Designing a minibinder against a bacterial nucleotidyltransferase

This site on a bacterial nucleotidyltransferase poses a problem of mixed chemistry. Its largely helical surface sets acidic and basic side chains among a few hydrophobic ones, so a binder has to cover the greasy patches while leaving nearby charges with partners or access to water.

Target sequence: MERSKVFLERLSDFSKSLASLDEALNLDLSKFNEIELDLVKNGQIQKFEYSIELYWKIIKTFLIEQHGIETVSPKSAIKEFFGVNLIDEEEYELLIQMIDDRNRLSHIYNELFFNEIYSRLVKYLSLMQKVIKKIQ

Starting design, a helical minibinder of 69 residues: MIFEKLSKLMRLSYEMDERSEKYQEVDELLDEIFYINHKAEVADDEESKEKAYKRIEELIEEAWEILEQ

Structure prediction before any mutation:
């Protein structure tokens, strides 16, 4: 069955968001002073958060249109996506970890937790790229 | 700035009970904000972009009012 206009628009927004995040994550950080590096890392985290928002809404749209399944949150969308056999257990666990890391950003009170989440951004970028190809 | 206000709103939504009516209302506003931002990014003229950003700011304020209840 063909994809809806809504789905294609969300896919376009997400693809631009991921390309922007990918570009940001390829910056040479060694040339930034302390203030600049803080700004860059926070900007990269913001792009990650925007990408996740767009990502789960695509999954939500897909599940409604192709399976008649309504979902109300990122984790519920990922759970149903696993339930229709479009991702395996490893992908499911990594996507849930990604959402947990996103949610922890509202409560980051020390640099160690921030750096831990930050260190996983490249892996999460690759994960989102891999999974979205399954429903394009 | 619009980015700072939006980022704060998104992060507050991460803390909300997903089953709550407040979460659903805020989530619907966030979805509309991202849609309008898409239209602004593809618009060719500054007037359309400016109108979109003004509307986004209104929606952010509406979401904050819901959170204050």
């Amino acid at each position: 069955m063909e994809r809806s206009k809504v789905f294609l628009e969300r896919l376009s927004d997400f693809s631009k968001s991921l390309a922007s995040l990918d570009e940001a994550l390829n910056l040479d950080l060694s040339k930034f002073n302390e203030i600049e590096l803080d700004l860059v890392k926070n900007g990269q985290i913001q792009k990650f958060e925007y990408s996740i928002e767009l990502y789960w809404k695509i999954i939500k749209t897909f599940l409604i249109e192709q399976h008649g399944i309504e979902t109300v949150s990122p984790k519920s969308a990922i759970k149903e996506f696993f339930g229709v056999n479009l991702i395996d257990e490893e992908e499911y666990e990594l996507l849930i970890q990604m959402i947990d890391d996103r949610n922890r950003l509202s409560h980051i009170y020390n640099e160690l937790f921030f750096n831990e989440i930050y260190s996983r951004l490249v892996k999460y970028l690759s994960l989102m790229q891999k999974v979205i190809k399954k429903i394009q | 700035m619009i980015f700072e206000k939006l980022s704060k709103l998104m992060r507050l939504s991460y803390e909300m009970d997903e089953r709550s009516e407040k979460y659903q209302e805020v989530d619907e506003l966030l979805d509309e904000i991202f849609y309008i931002n898409h239209k602004a990014e593809v618009a060719d003229d500054e007037e359309s972009k400016e109108k979109a950003y003004k509307r986004i700011e209104e929606l952010i304020e509406e979401a904050w009012e819901i959170l204050e209840q």

Nothing here is measured in a lab: every structure and outcome is a computed prediction. All mutations are in the binder, and each design is built on and compared with the best so far, called the reference.

Q: Do p.Glu4Asp and p.Glu15Lys reduce the binder's predicted affinity for the target?

A: No, predicted affinity increases. Position 4, in helix 1, has no steady target contact with either acid. Further along that helix, Glu15 lies against the target's Ser106 and His107, whereas Lys15 keeps only Ser106. The charge reversal may suit the acidic target surface nearby, but the contacts do not explain the gain. Both mutations are carried forward.

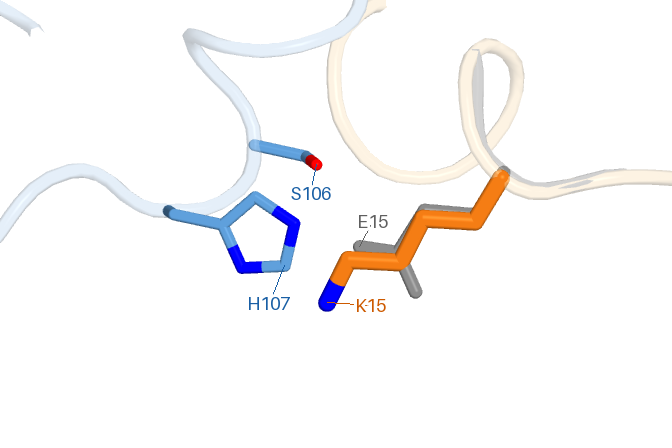
p.Glu15Lys beside target Ser106 and His107, with the old side chain gray, the new one orange and target residues blue. These views use one predicted model apiece and draw its polar contacts as dashes; only those that persist from model to model count as bonds in the text.

Q: Would the p.Arg11Glu, p.Tyr14Ile design be preferred over the reference for engaging the target?

A: No, the reference is predicted to bind far better, and the design has no reliable pose. In helix 1 of the reference, Arg11 forms a salt bridge with the target's Glu49, while Tyr14 hydrogen-bonds to that acid and rests against target Arg102 and Asn103. Glutamate probably repels Glu49, and isoleucine offers neither ring nor hydroxyl. Either could be responsible.

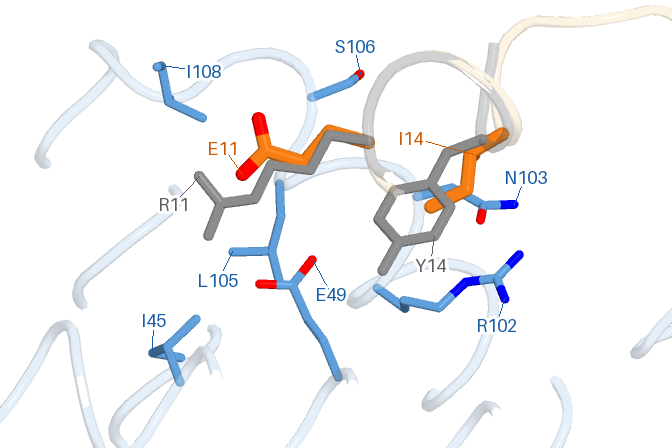
p.Arg11Glu and p.Tyr14Ile laid onto the reference pose, near target Glu49, Arg102, Asn103 and Ser106.

Q: Would the p.Ser7Leu, p.Tyr14Phe design be a stronger or a weaker candidate for binding?

A: Weaker, by prediction. In helix 1, Ser7 only grazes the target's Gln46 and Glu49, and Leu7 packs against Gln46. Phe14 keeps target Arg102 but loses Asn103 and, lacking a hydroxyl, the hydrogen bond to Glu49. The binder's Met10 also leaves Glu49, and new contacts elsewhere do not compensate. The missing hydroxyl is a plausible cause, though leucine may contribute.

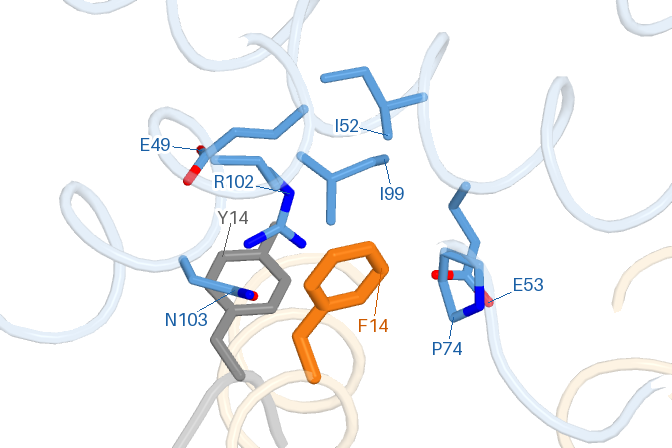
p.Tyr14Phe among target residues including Glu49, Arg102 and Asn103.

Q: Do p.Tyr14Asn and p.His38Asn lower predicted affinity?

A: Yes, it is predicted to fall sharply, and no dependable pose emerges. Asparagine can form hydrogen bonds, but it is probably too short to span the target's Glu49 and Arg102 as Tyr14 does. In helix 2, it also replaces the His38 ring, which hydrogen-bonds to target Asp13. Two separate anchors are thus altered at once.

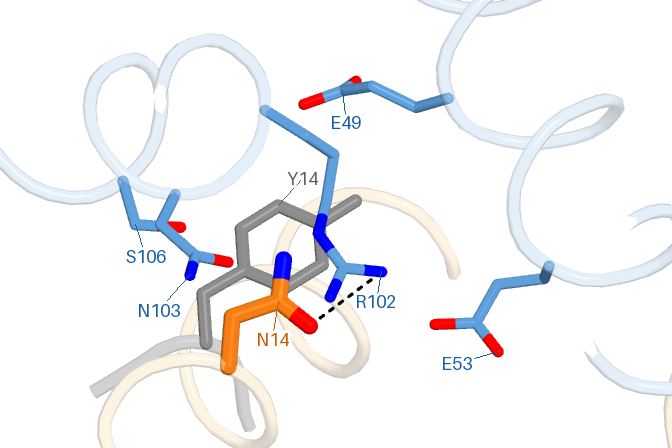
p.Tyr14Asn with target Glu49, Glu53, Arg102, Asn103 and Ser106.

Q: Would the p.Ser7Ala, p.Tyr14Met design be preferred over the reference?

A: No, the reference is expected to bind much better, and the design cannot be placed with confidence. Ser7 has little contact to lose, so suspicion falls on position 14. Methionine is long and flexible, but lacks tyrosine's flat face for the target's Arg102 and its hydroxyl for Glu49.

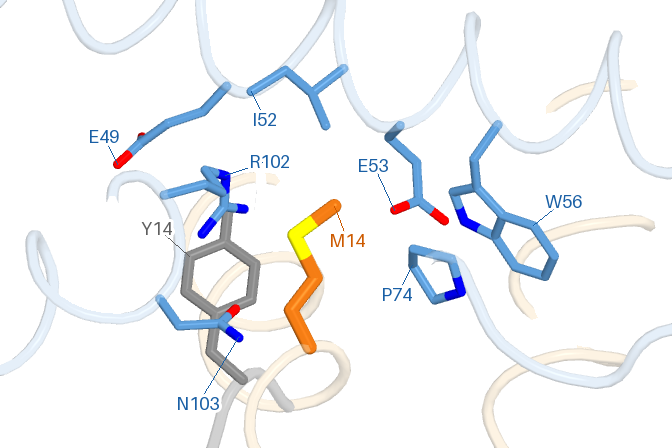
p.Tyr14Met among target residues including Glu49, Trp56, Arg102 and Asn103.

Q: Would p.Glu18Arg, p.Asp31Gly and p.Phe34Thr make a stronger or a weaker candidate?

A: Much weaker, the prediction suggests, with no trustworthy pose. In the reference, the loop residue Glu18 hydrogen-bonds to the target's Ser73. In helix 2, Asp31 forms salt bridges with target Arg10 and Lys57, and Phe34 covers target Tyr50, Glu53 and Leu54. The mutations reverse one charge, remove another and shrink a hydrophobic contact, and glycine may also loosen the helix. Their effects cannot be separated.

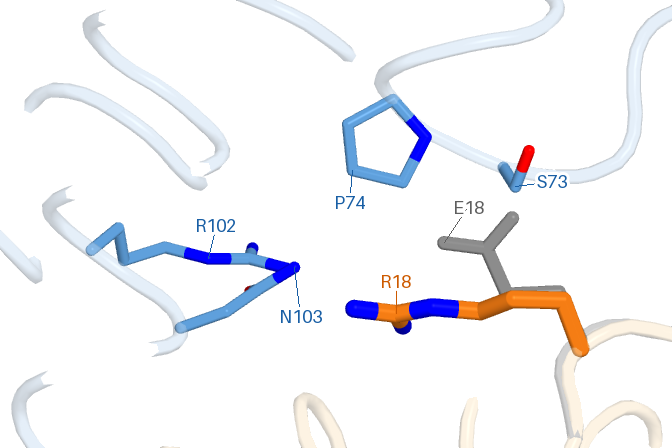
p.Glu18Arg laid onto the reference pose, beside target Ser73, Pro74, Arg102 and Asn103.

Q: Do p.Glu18Asp and p.Phe34Leu reduce predicted affinity?

A: No, it seems about steady, and the reference stays. The shorter Asp18 still hydrogen-bonds to the target's Ser73. Leu34 retains target Tyr50 and Leu54 while giving up Glu53, so an aromatic ring appears dispensable here. The binder's Tyr14 also loses its contact and hydrogen bond with target Glu49, which suggests that this bond is not the whole of tyrosine's value.

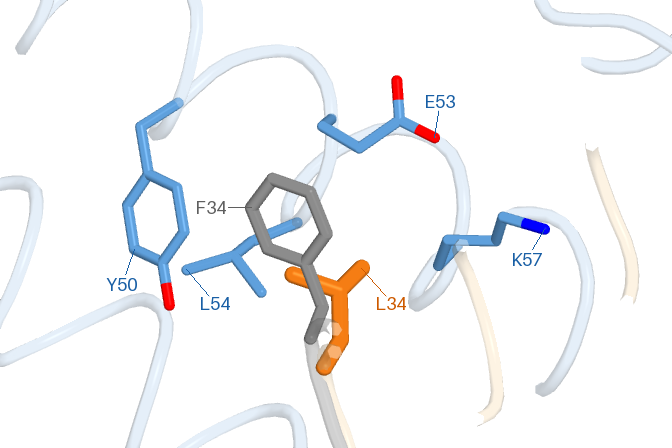
p.Phe34Leu facing target Tyr50, Glu53, Leu54 and Lys57.

Q: Would the p.Phe3Met, p.Ser7Ile design be preferred over the reference?

A: Yes, it is predicted to bind better. Phe3 has no steady contact, whereas the flexible Met3 reaches the target's Tyr50. One turn along helix 1, Ile7 turns serine's glancing contact into packing against target Gln46 and Glu49. The added nonpolar contact probably outweighs two losses, binder Arg11 with target Leu105 and binder Asp31's packing with target Lys57. Both mutations join the reference and share the credit.

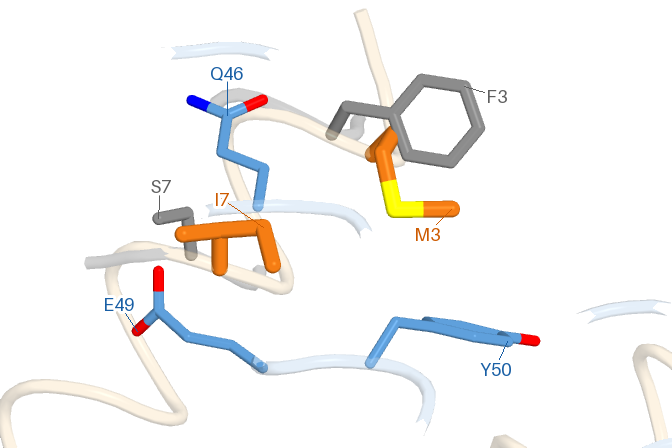
p.Phe3Met and p.Ser7Ile with target Gln46, Glu49 and Tyr50.

Q: Would p.Phe34Gln, p.Glu41Asn and p.Trp64Met make a stronger or a weaker candidate?

A: Stronger, as computed. Gln34 gives up phenylalanine's packing with the target's Tyr50 and Glu53, but keeps Leu54 and gains a hydrogen bond to target Arg10. Further along helix 2, Glu41 sits near the like-charged target Asp13, whereas neutral Asn41 merely brushes it. Position 64, in helix 3, has no steady contact before or after. The new bond and reduced repulsion are both plausible causes, and all three mutations are carried forward.

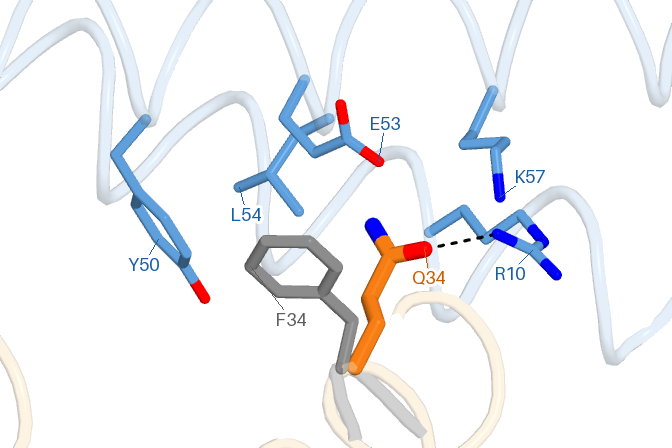
p.Phe34Gln with target Arg10, Tyr50, Glu53, Leu54 and Lys57.

Q: Do p.Tyr14Trp, p.Met16Leu and p.Val42His reduce predicted affinity?

A: Yes, it seems to decrease. In the current reference, Tyr14 hydrogen-bonds to the target's Glu49 and touches Arg102, Asn103 and Ser106. Trp14 only packs against Glu49 and Arg102. Loop position 16 still makes no steady contact, and His42 in helix 2 just grazes target Asp13. The binder's Ile7 and Met10 lose their earlier contacts, with Met10 moving to target Tyr50, so the larger ring may displace helix 1.

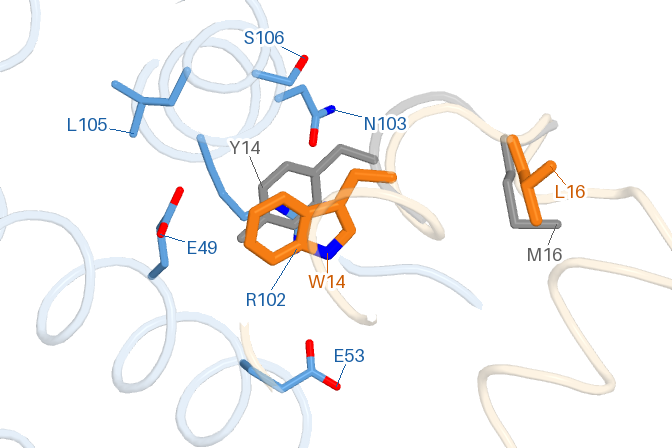
p.Tyr14Trp and p.Met16Leu, with target residues including Glu49, Arg102, Asn103 and Ser106.

Q: Would the p.Tyr14Trp, p.Glu57Asn, p.Glu61Asp design be preferred over the reference?

A: No, the reference is predicted to bind far better. Trp14 again loses the hydrogen bond to the target's Glu49 and the contacts with Asn103 and Ser106, and binder Met10 shifts from target Glu49 to Tyr50. Positions 57 and 61, in helix 3, make no steady contact in either form. Their new residues favor helices less, which might add to the loss.

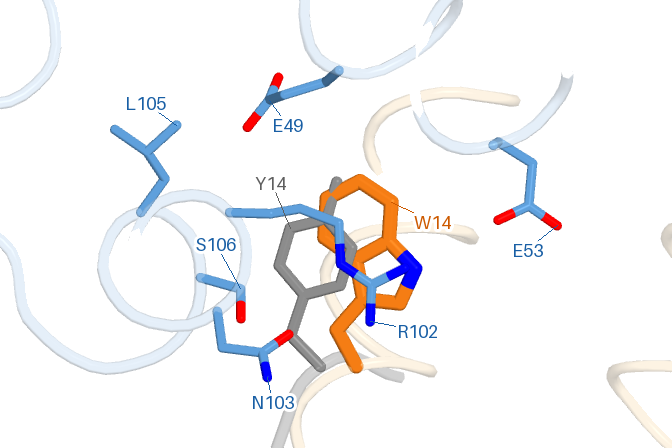
p.Tyr14Trp near target Glu49, Glu53, Arg102 and Asn103.

Q: Would p.Tyr14Trp with p.Glu25Gln be a stronger or a weaker candidate?

A: Far weaker, by prediction. Position 25, in helix 2, has no steady contact either way, which points toward tryptophan. Trp14 packs against the target's Glu49, Arg102 and Ser106, but has no hydrogen bond to Glu49 and misses Asn103. The binder's Met10 and Arg11 stop packing with Glu49, and its Lys15 leaves Ser106, so the disturbance appears to spread along helix 1.

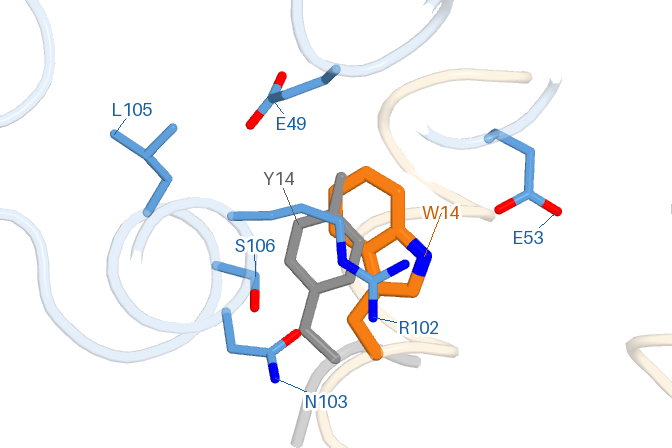
p.Tyr14Trp beside target Glu49, Arg102, Leu105 and Ser106.

Q: Do p.Tyr14Trp and p.Asn37Tyr lower predicted affinity?

A: Yes, a large drop is predicted. Trp14 is again left with packing against the target's Glu49 and Arg102. In helix 2, Asn37 hydrogen-bonds to target Tyr50, whereas Tyr37 only lies against it. Trading two hydrogen bonds for bulk probably suits this polar surface poorly, even though binder Lys15 gains a bond to the backbone of target Ser106.

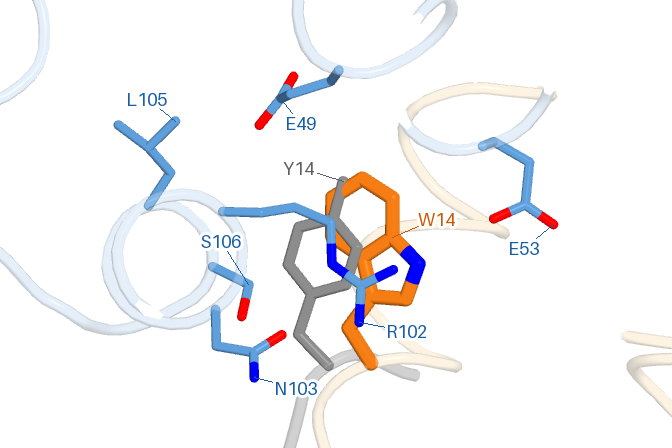
p.Tyr14Trp among target Glu49, Arg102, Asn103 and Ser106.

Q: Would the p.Glu18Phe, p.Tyr23Lys design be preferred over the reference?

A: No, the reference is expected to bind much better, and the design adopts a different pose. Phe18 cannot make glutamate's hydrogen bond to the target's Ser73 and instead lies against Lys75, Lys79, Tyr92 and Ile96. Tyr23, in helix 2, lightly touches target Trp56, Val72, Ser73 and Pro74, whereas Lys23 forms a salt bridge with target Asp100. These new contacts belong to a relocated binder and do not add to the original interface.

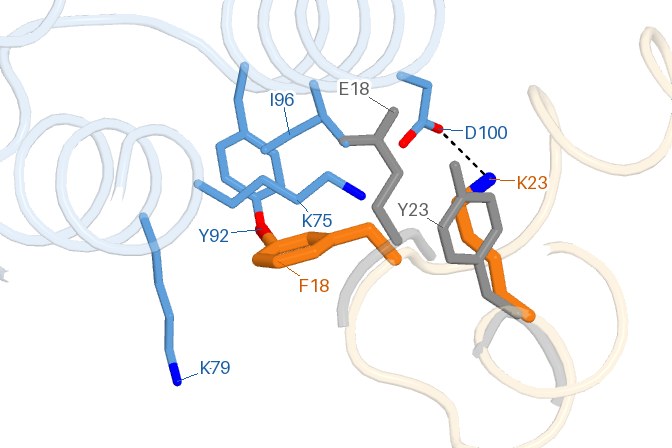
p.Glu18Phe and p.Tyr23Lys, with the old binder laid onto the new pose, near target Lys75, Lys79, Tyr92, Ile96 and Asp100.

Q: Would p.Arg11Trp with p.Glu18Met be a stronger or a weaker candidate?

A: Much weaker, as computed, with no credible pose. Tryptophan cannot reproduce Arg11's salt bridge with the target's Glu49, and methionine is a poor substitute for Glu18 as an acceptor for target Ser73. Replacing both charged anchors with hydrophobic side chains probably removes interactions that orient the binder.

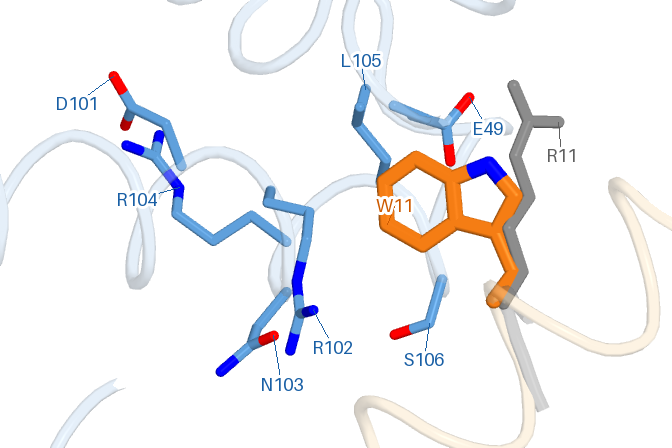
p.Arg11Trp laid onto the reference pose, near target Glu49, Arg102, Leu105 and Ser106.

Q: Do p.Tyr14Trp and p.Gln34Phe reduce predicted affinity?

A: Yes, it seems to decrease. Trp14 packs against the target's Glu49, Arg102 and Ser106 and hydrogen-bonds to Glu53 instead of Glu49, still missing Asn103. The restored Phe34 covers target Tyr50, Glu53, Leu54 and Lys57 but forfeits glutamine's bond to target Arg10. Binder Ile7 and Arg11 also lose some packing. Broader aromatic coverage and new contacts elsewhere apparently do not make up for these losses.

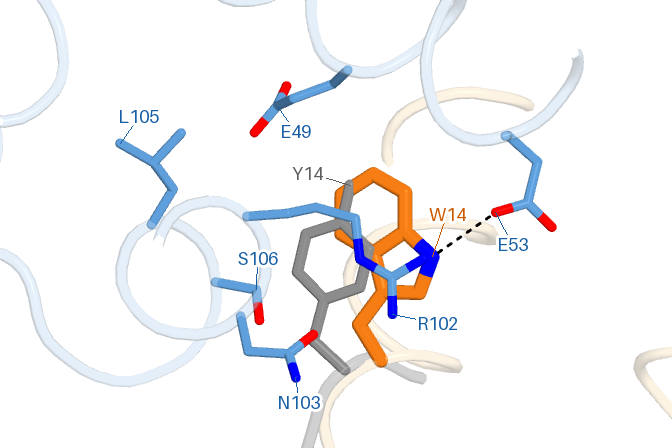
p.Tyr14Trp with target Glu49, Glu53, Arg102 and Ser106.

Q: Would the p.Glu18Trp, p.Asn41Glu design be preferred over the reference?

A: No, the reference is predicted to bind far better, and the design finds no convincing pose. Tryptophan puts a bulky ring where Glu18 hydrogen-bonds to the target's Ser73, and Glu41 returns a negative charge to the vicinity of target Asp13. Earlier references hold their pose with Glu41, so position 18 is the likelier main cause.

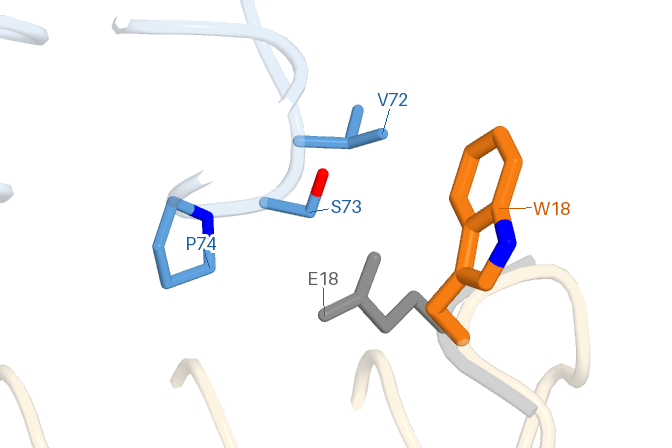
p.Glu18Trp laid onto the reference pose, beside target Val72, Ser73 and Pro74.

The best design overall carries p.Phe3Met, p.Glu4Asp, p.Ser7Ile, p.Glu15Lys, p.Phe34Gln, p.Glu41Asn and p.Trp64Met. It is predicted to bind far better than the starting design, with a confidently modelled interface.

Final sequence: MIMDKLIKLMRLSYKMDERSEKYQEVDELLDEIQYINHKANVADDEESKEKAYKRIEELIEEAMEILEQ

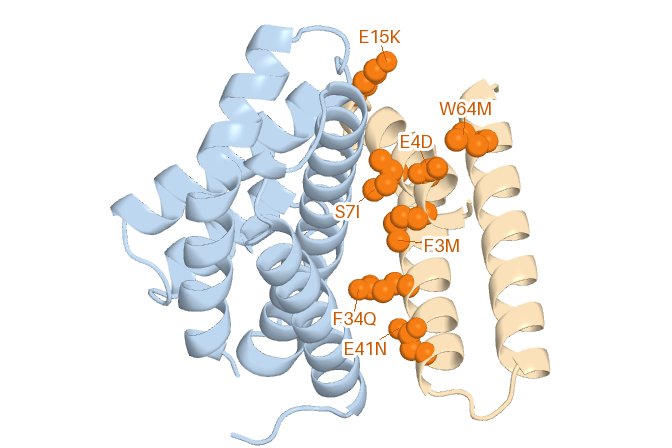
The whole final complex, with the target pale blue, the binder pale orange and side chains that differ from the start as orange spheres.

The predictions favor a binder whose helix 1 surrounds the target's Glu49, with arginine at 11 for a salt bridge and tyrosine at 14 to reach Glu49, Arg102 and Asn103 together. Every design that replaces Tyr14 fares worse, although each also carries other mutations. Nonpolar side chains at binder positions 3, 6, 7 and 10 cover target Gln46, Glu49, Tyr50 and Glu53, with Met3 and Ile7 favored as a pair. Loop position 18 suits an acid, glutamate or aspartate, that can accept a hydrogen bond from target Ser73.

Along helix 2, the favored side chains are mostly polar: Asp27 and Asp31 for target Lys57, Asp31 and Gln34 for target Arg10, Asn37 for target Tyr50, and His38 with a neutral residue at 41 beside target Asp13. The predictions argue against replacing Tyr14, even with another aromatic, against losing the positive charge at 11, against large hydrophobic or basic residues at 18, and against giving up well-placed hydrogen bonds for bulk.